Client: The target is the LytR cell envelope-related transcriptional attenuator from Kribbella.

Target sequence: MPSSAPASEPTPTTAPSTGASIPPSERPAVEMYNNTSRKGLAEDVSIRARQAGWTVAGADNWHGKIVGSTVYYPPGMQSEAAQLAKDIAISRTKDALANMKKDRLTVILTTDYAG

Starting binder: MKLSKKEIKRFMRRNLRRSRRILRRVKRYVKKIKDKEDREDYEDEYEWNKGLVEMAEKELKDEKQITEPALEEAMVLNKDARKLLRKVKRKLKQ

Predicted complex (target, then binder):
């Protein structure tokens, strides 16, 4: 039976490129952290995120050694994180770390950021 | 009865100092994790917690940031550091 092929699922017709993405008013806020010496990087990436329809609640410098640029998401926000990552050219998404805020996406930008 | 700013600052400093001490222990234990993927995950947790403590320490230098909510945050950071220490020690026993 094709019921195992979720033919009733609208996923192919709602691809982000067709504008069926998460409405901006329903998206979580984004916090942006610059873990590089590139001055203004968090501000530049925040502008890019805002142009794609995201609300950036804050941008700051942060000093740590996270392996690569990452969008972190709390439980239930994986789809939102994937869309943000695409919009700001980050390839990594991961579950939010233990004491990241649970009501938003957290972005850490490292020296690997190219885009 | 409301805490004075001087008392708030003293308690914030104490909590952050204790958190630093705990996180130094966390770092030592994380280095002993043999599985590379697990070690990297716990290194990320350590670095994030340490970064938050460092941000809170900068707040201590700004009198406008010496508030009861900031003290509550410092206490939460201490609890989180203790939770992370327990998690890493448990991982090493596996």
């Amino acid at each position: 039976m094709p019921s195992s092929a979720p033919a009733s699922e609208p996923t192919p017709t709602t691809a982000p490129s067709t504008g069926a993405s998460i409405p901006p008013s329903e998206r979580p806020a984004v916090e942006m952290y610059n873990n590089t010496s590139r001055k203004g990087l968090a501000e530049d990436v925040s502008i890019r995120a805002r142009q794609a329809g995201w609300t950036v609640a804050g941008a700051d410098n942060w000093h740590g050694k996270i392996v690569g640029s990452t969008v972190y998401y709390p439980p239930g926000m994986q789809s939102e994180a994937a869309q943000l990552a695409k919009d700001i050219a980050i390839s990594r998404t991961k579950d939010a770390l233990a004491n990241m805020k649970k009501d938003r996406l957290t972005v850490i930008l490292t020296t690997d950021y190219a885009g | 009865m409301k805490l004075s700013k001087k008392e708030i600052k003293r308690f914030m400093r104490r909590n952050l100092r204790r958190s630093r001490r705990i996180l130094r222990r966390v770092k030592r234990y994380v280095k002993k994790i043999k599985d590379k993927e697990d070690r990297e995950d716990y290194e990320d947790e350590y670095e994030w917690n340490k970064g938050l403590v460092e941000m809170a320490e900068k707040e201590l230098k700004d009198e406008k940031q010496i508030t009861e909510p900031a003290l509550e945050e410092a206490m939460v950071l201490n609890k989180d550091a203790r939770k992370l220490l327990r998690k890493v020690k448990r991982k090493l026993k596996q």

All structures and outcomes here are computed predictions, untested by experiment.

The first trial changes binder leucine 52 to methionine and lysine 58 to glutamine, in helix 2. What happens?

Consultant: The starting binder has no reliable placement on the target, so neither residue has assignable contacts. Predicted binding is about the same, and placement stays uncertain. The start remains the reference, the design each trial builds on.

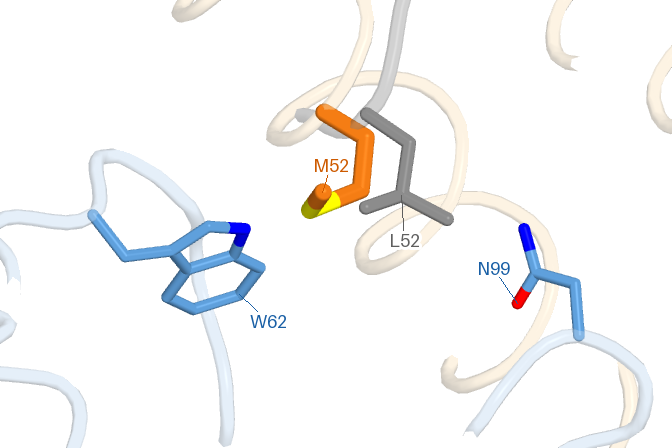
Leucine 52 to methionine near target Trp62 and Asn99, with the old side chain gray, the new orange and target residues blue. The close-ups each come from a single predicted structure, whose polar contacts are dashed; only those that persist from model to model count as bonds in the text.

Client: What about tyrosine 42 to phenylalanine and aspartate 44 to glutamate in helix 2, with aspartate 80 to threonine in helix 3?

Consultant: Again, the old contacts are unknown. This is a far better predicted binder and becomes the reference. Glu44 forms salt bridges with target Arg92 and Lys94, hydrogen-bonds to Tyr72, and lies against Ile66 and Leu97. Thr80 meets target Ala98 and hydrogen-bonds to Asn99, while Phe42 makes no lasting contact. Glutamate's extra reach toward the positive charges may help, but no replacement is isolated.

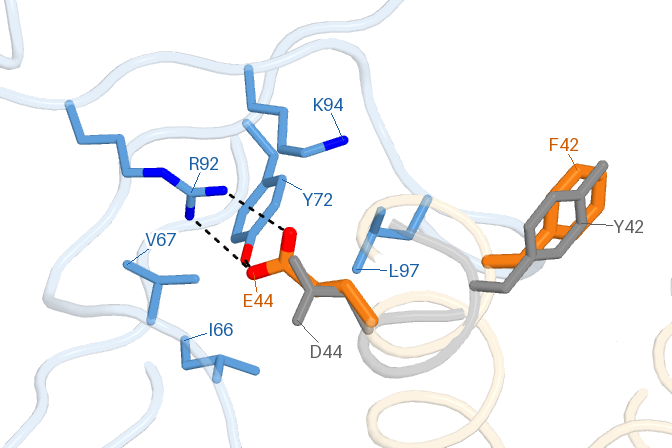
Aspartate 44 to glutamate and tyrosine 42 to phenylalanine, with target Tyr72, Arg92 and Lys94.

Client: And arginine 39 to lysine with valine 76 to isoleucine?

Consultant: Arg39, in helix 2, has no steady partner; Val76, in helix 3, grazes target Asn99. The pair comes out ahead in the prediction and is kept. Contacts at both positions are unchanged, while binder Glu44 gains a hydrogen bond to the target's Val67 backbone and loses packing against Lys94. The cause of the gain is unclear.

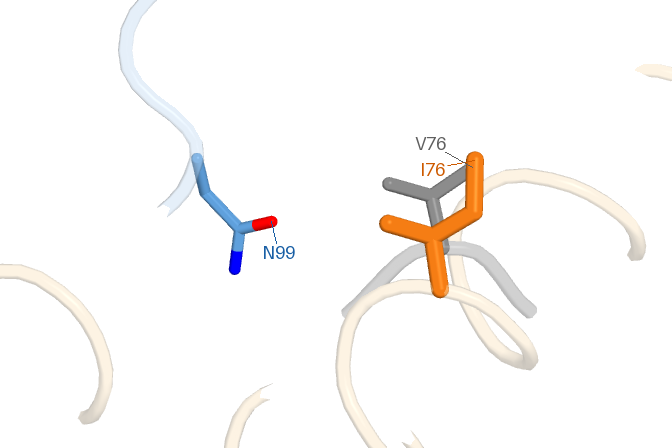
Valine 76 to isoleucine beside target Asn99.

Client: Asparagine 49 to isoleucine, methionine 55 to alanine and isoleucine 76 to serine?

Consultant: In helix 2, Asn49 hydrogen-bonds to target Asn99, and Met55 brushes target Asp60, Asn61 and Trp62. Ile76 grazes target Asn99. The variant is a far poorer predicted binder, with no dependable placement. Branched isoleucine may fit badly at 49, though any of the three could contribute.

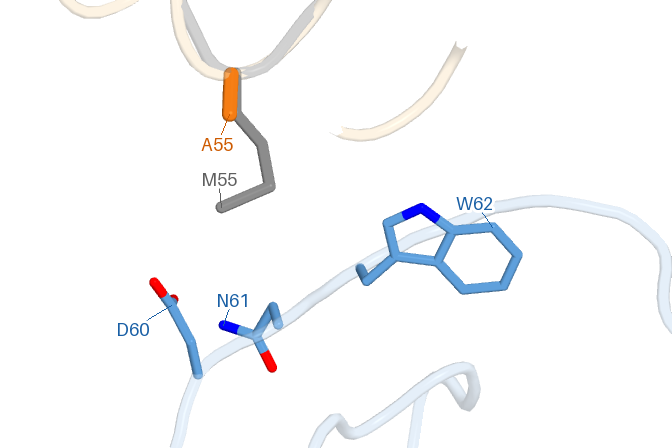
Methionine 55 to alanine, overlaid on the reference pose, with target Asp60, Asn61 and Trp62.

Client: How about arginine 13 to lysine and asparagine 49 to glutamine?

Consultant: Arg13, in helix 1, has no lasting contact; Asn49 bonds to target Asn99. This trial comes out far behind in the prediction. Gln49 keeps that bond and adds one to the target's Ala98 backbone. However, binder Glu44 loses its bond to target Val67, and binder Glu47 its packing against target Trp62 and Gly64. The longer amide may displace helix 2.

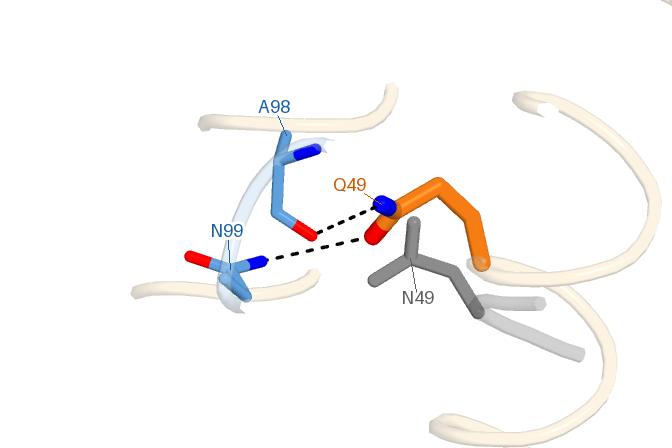
Asparagine 49 to glutamine beside target Ala98 and Asn99.

Client: Isoleucine 76 to serine and lysine 93 to serine, both in helix 3?

Consultant: Ile76 lightly touches target Asn99, and Lys93 has no regular partner. The design is predicted to bind more weakly. Ser76 hydrogen-bonds to target Asn99, but binder Leu52 stops packing there. That may be a poor exchange, although the replacement at 93 could also matter.

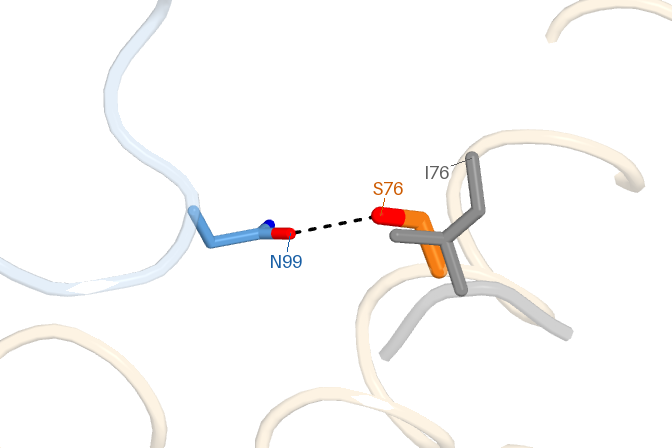
Isoleucine 76 to serine beside target Asn99.

Client: What does asparagine 49 to alanine do alone?

Consultant: It removes the side chain bonding to target Asn99. Predicted binding is essentially unchanged, and the reference stays. Ala49 makes no steady contact, and the backbone of binder Trp48 loses its bond to target Trp62. Both bonds seem dispensable here, so the earlier losses may involve bulk or shape at 49.

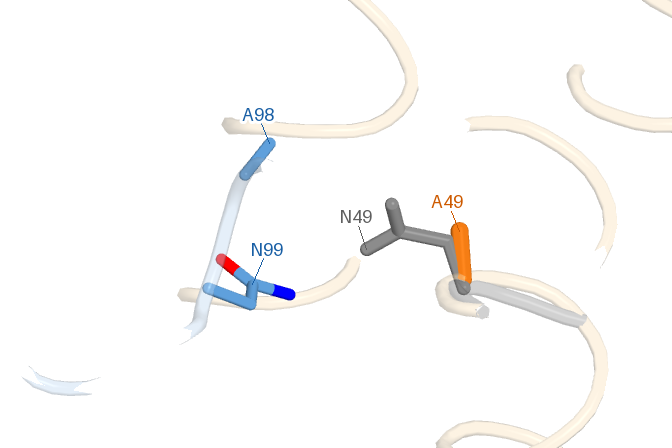
Asparagine 49 to alanine near target Ala98 and Asn99.

Client: And leucine 52 to asparagine with isoleucine 76 to valine?

Consultant: Leu52 rests against target Asn99, which Ile76 skims. The result is a poorer predicted binder. Val76 still skims it, while Asn52 hydrogen-bonds to target Trp62. Binder Glu44 gains packing and a salt bridge with target Lys94 but loses its Val67 bond, and binder Glu47 loses packing against target Trp62 and Gly64. New polar contacts apparently fail to repay the losses.

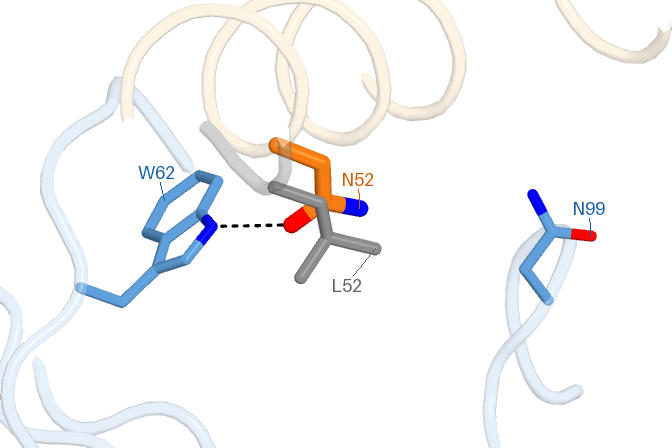
Leucine 52 to asparagine with target Trp62 and Asn99.

Client: Glutamate 59 to lysine, in helix 2?

Consultant: Glu59 has no persistent target contact. The variant is predicted to bind more tightly and becomes the reference. Lys59 has no partner either, but binder Met55 now packs against target Asp60. Reversing the charge might ease the approach to that acidic residue.

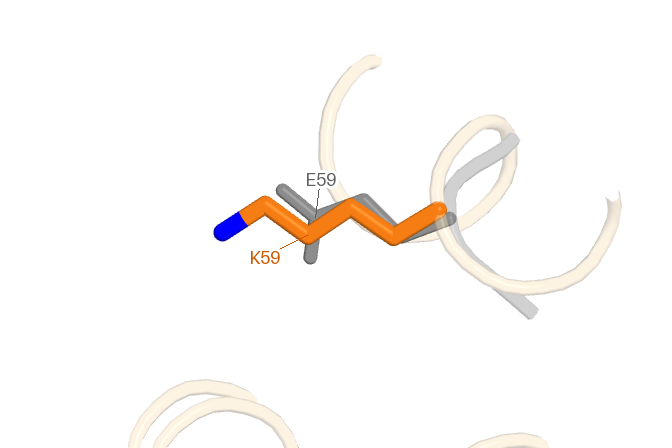
Glutamate 59 to lysine, with no target residue close enough to draw.

Client: Glutamate 45 to aspartate, leucine 52 to phenylalanine and leucine 77 to methionine?

Consultant: Glu45, in helix 2, lies against target Leu97 and hydrogen-bonds to the Ala98 backbone. Leu52 now just brushes target Trp62 and Asn99; Leu77, in helix 3, also brushes that asparagine. This combination falls far behind in the prediction. Asp45 keeps the bond without the packing, Phe52 grazes target Tyr33 and Trp62, and Met77 has no steady contact. Binder Met55 stops packing against target Asp60. Lost packing is a plausible cause.

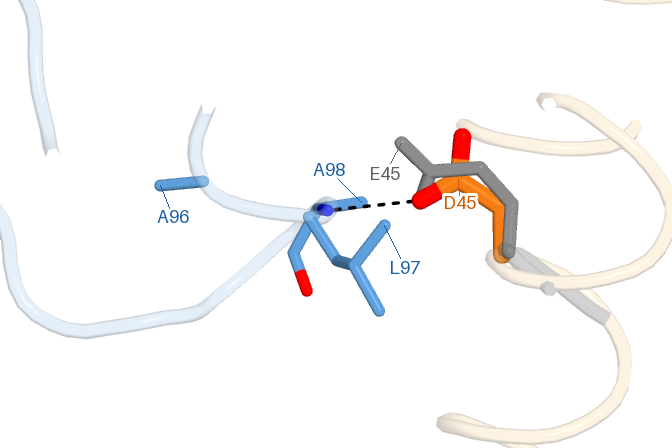
Glutamate 45 to aspartate beside target Ala96, Leu97 and Ala98.

Client: What about leucine 52 to phenylalanine by itself?

Consultant: Leu52 has only those light contacts with target Trp62 and Asn99. The design is predicted to bind far more weakly. Phe52 packs against target Tyr33 and Trp62, but binder Glu44, Glu47 and Met55 lose contacts with target Val67, Gly64 and Asp60, respectively. The ring probably makes room for itself at the expense of the rest of the helix.

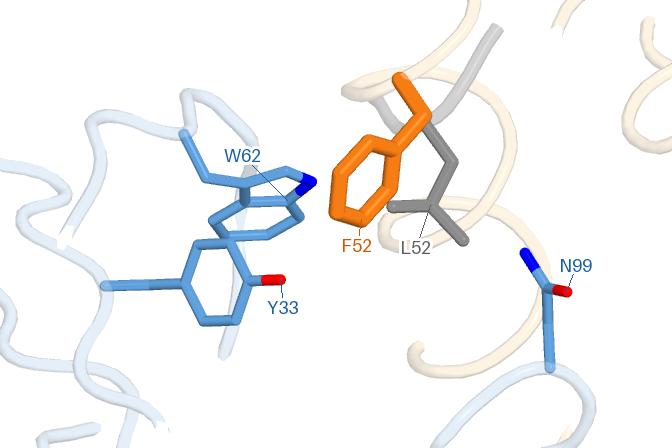
Leucine 52 to phenylalanine with target Tyr33, Trp62 and Asn99.

Client: Tryptophan 48 to phenylalanine, asparagine 49 to tyrosine and isoleucine 76 to valine?

Consultant: Trp48 nestles among target Tyr33, Trp62, Leu97, Met100 and Ile108 and hydrogen-bonds to the Ala98 backbone. Asn49 bonds to target Asn99, which Ile76 grazes. This is a much poorer predicted binder. Phe48 keeps the hydrophobic neighbours but, lacking a ring NH, loses the Ala98 bond. Tyr49 merely brushes target Asn99, and Val76 loses contact. Despite added packing elsewhere, binder Glu44 loses its bond to target Val67. The missing NH or the bulk at 49 could be responsible.

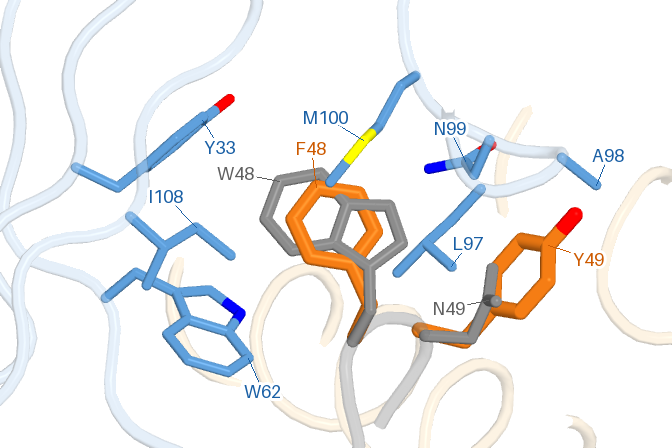
Tryptophan 48 to phenylalanine and asparagine 49 to tyrosine, with target Tyr33, Trp62, Ala98 and Asn99.

Client: Arginine 18 to lysine?

Consultant: Arg18, in helix 1, has no stable target contact. The prediction comes out level, so the reference stands. Lys18 also lacks a partner, and keeping the charge probably changes little.

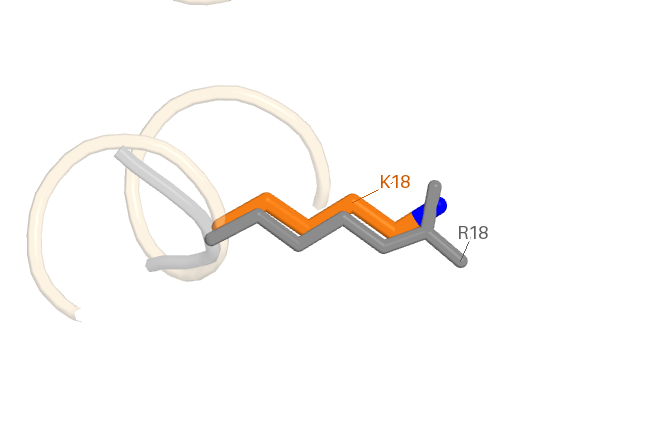
Arginine 18 to lysine, with no target residue near enough to show.

Client: How do glutamate 44 to isoleucine, asparagine 49 to lysine and methionine 55 to leucine fare?

Consultant: Glu44 pairs with target Arg92 and Lys94, bonds to Tyr72 and Val67, and touches Ile66. Asn49 bonds to target Asn99; Met55 lies against target Asp60 and Trp62. Predicted binding is far weaker. Ile44 packs only against target Leu97, Lys49 skims target Ala98 and Asn99, and Leu55 retains only target Asp60. Losing the charged network likely contributes.

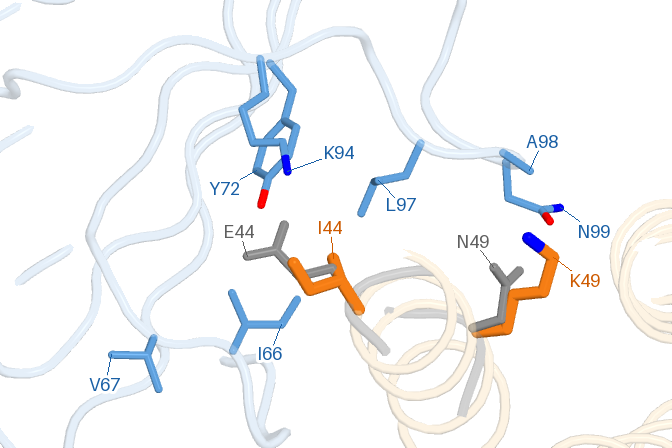
Glutamate 44 to isoleucine and asparagine 49 to lysine, with target Tyr72, Lys94, Leu97 and Asn99.

Client: Glutamate 44 to tryptophan and glutamate 47 to glutamine?

Consultant: Glu44 holds that network, while Glu47 lies along target Trp62, Gly64 and Lys65, bonding to the Lys65 backbone. The pair comes out far behind in the prediction, with no trustworthy placement. Removing two negative charges and putting a large ring in a polar site could both hurt.

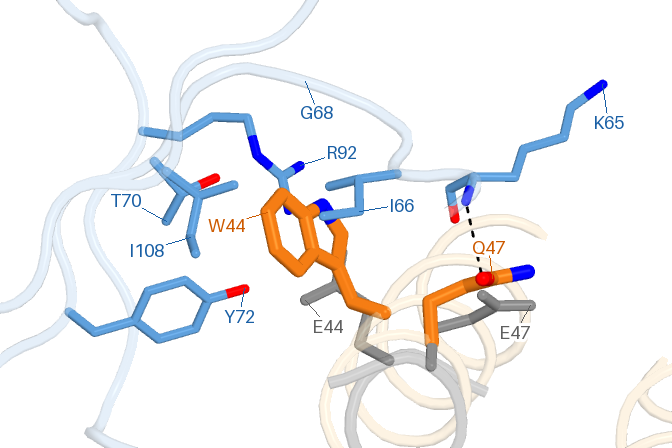
Glutamate 44 to tryptophan and glutamate 47 to glutamine, with target Lys65, Tyr72 and Arg92.

Client: And glutamate 72 to lysine with isoleucine 76 to serine?

Consultant: In helix 3, Glu72 has no steady partner and Ile76 grazes target Asn99. Predicted binding is about equal, and neither replacement is kept. Lys72 finds no partner, and Ser76 grazes the same asparagine. Serine therefore seems tolerable at 76, at least in this combination.

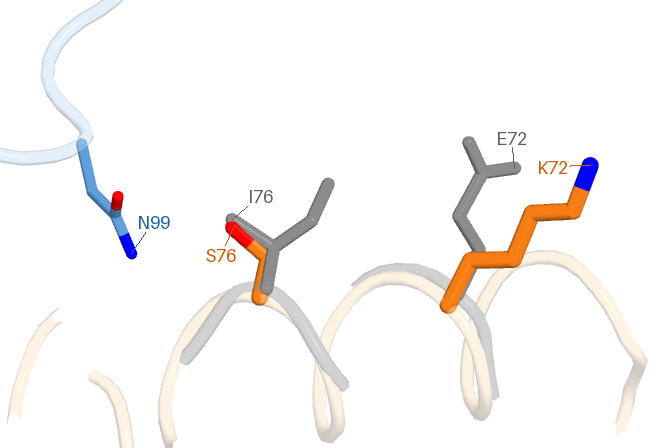
Isoleucine 76 to serine and glutamate 72 to lysine, with target Asn99.

Client: Aspartate 41 to tyrosine, glutamate 44 to isoleucine and methionine 55 to aspartate?

Consultant: Asp41, in helix 2, forms a salt bridge with target Lys94, alongside the Glu44 network. Met55 rests against target Asp60 and Trp62. The variant is a far poorer predicted binder and cannot be placed reliably. Lost salt bridges, or repulsion between Asp55 and target Asp60, might explain it.

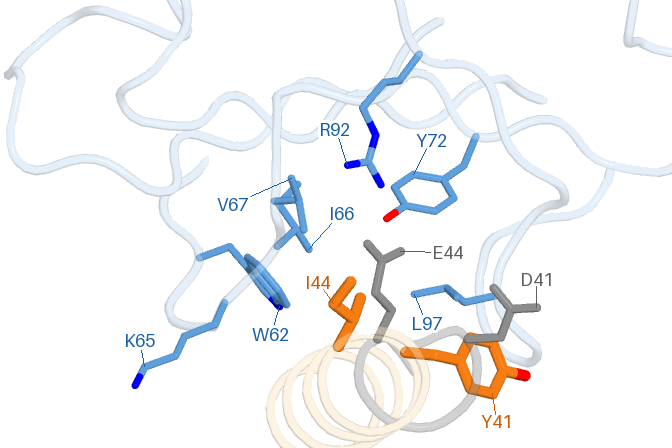
Glutamate 44 to isoleucine and aspartate 41 to tyrosine, with target Ile66, Tyr72 and Arg92.

Client: Glutamate 44 to aspartate, glutamate 45 to alanine and tryptophan 48 to leucine?

Consultant: Glu44 reaches the target's basic pair, Glu45 meets target Leu97 and Ala98, and Trp48 occupies the hydrophobic cluster. The design is predicted to bind much more weakly, with no convincing placement. All three side chains shrink and may no longer reach their partners, but their effects cannot be separated.

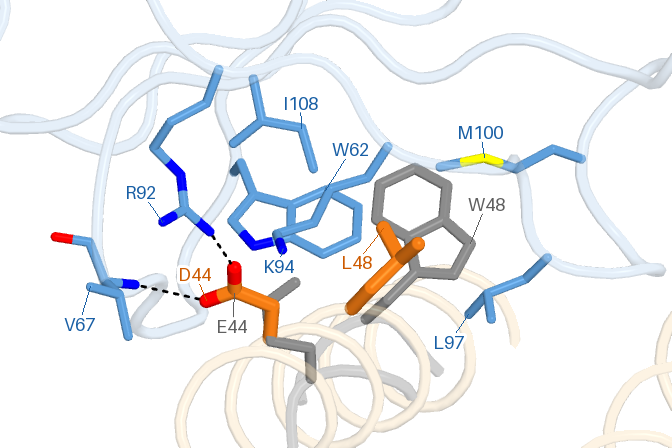
Tryptophan 48 to leucine and glutamate 44 to aspartate, with target Trp62, Arg92, Lys94 and Leu97.

Client: Which design is best overall?

Consultant: The reference from the ninth trial, a far better predicted binder than the start, with a confidently modelled interface. It carries Lys39, Phe42, Glu44, Lys59, Ile76 and Thr80.

Final binder: MKLSKKEIKRFMRRNLRRSRRILRRVKRYVKKIKDKEDKEDFEEEYEWNKGLVEMAEKKLKDEKQITEPALEEAMILNKTARKLLRKVKRKLKQ

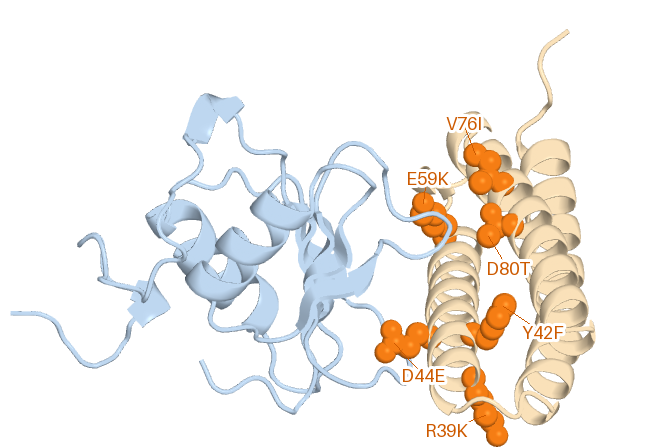
The final complex, with the target pale blue, the binder pale orange and side chains differing from the start as orange spheres.

Client: What does this target want from a binder?

Consultant: The predictions favor an interface carried by helix 2. Binder Asp41 and Glu44 supply negative charge for target Lys94, with Glu44 also reaching Arg92, Tyr72 and Val67. Binder Trp48 offers the hydrophobic cluster a large ring that also donates a hydrogen bond. Binder Glu45 and Glu47 bond to target loop backbones, Met55 adds flexible packing, and Thr80 gives target Asn99 a small polar partner. Support for these comes from contacts and combined replacements, whereas lysine at 59 is favored over glutamate on its own.

The predictions also favor asparagine or alanine at 49 and leucine at 52. They argue against larger residues at 49, phenylalanine at 52, stripping the acidic side chains at the interface, and gaining one local contact at the cost of several along the helix.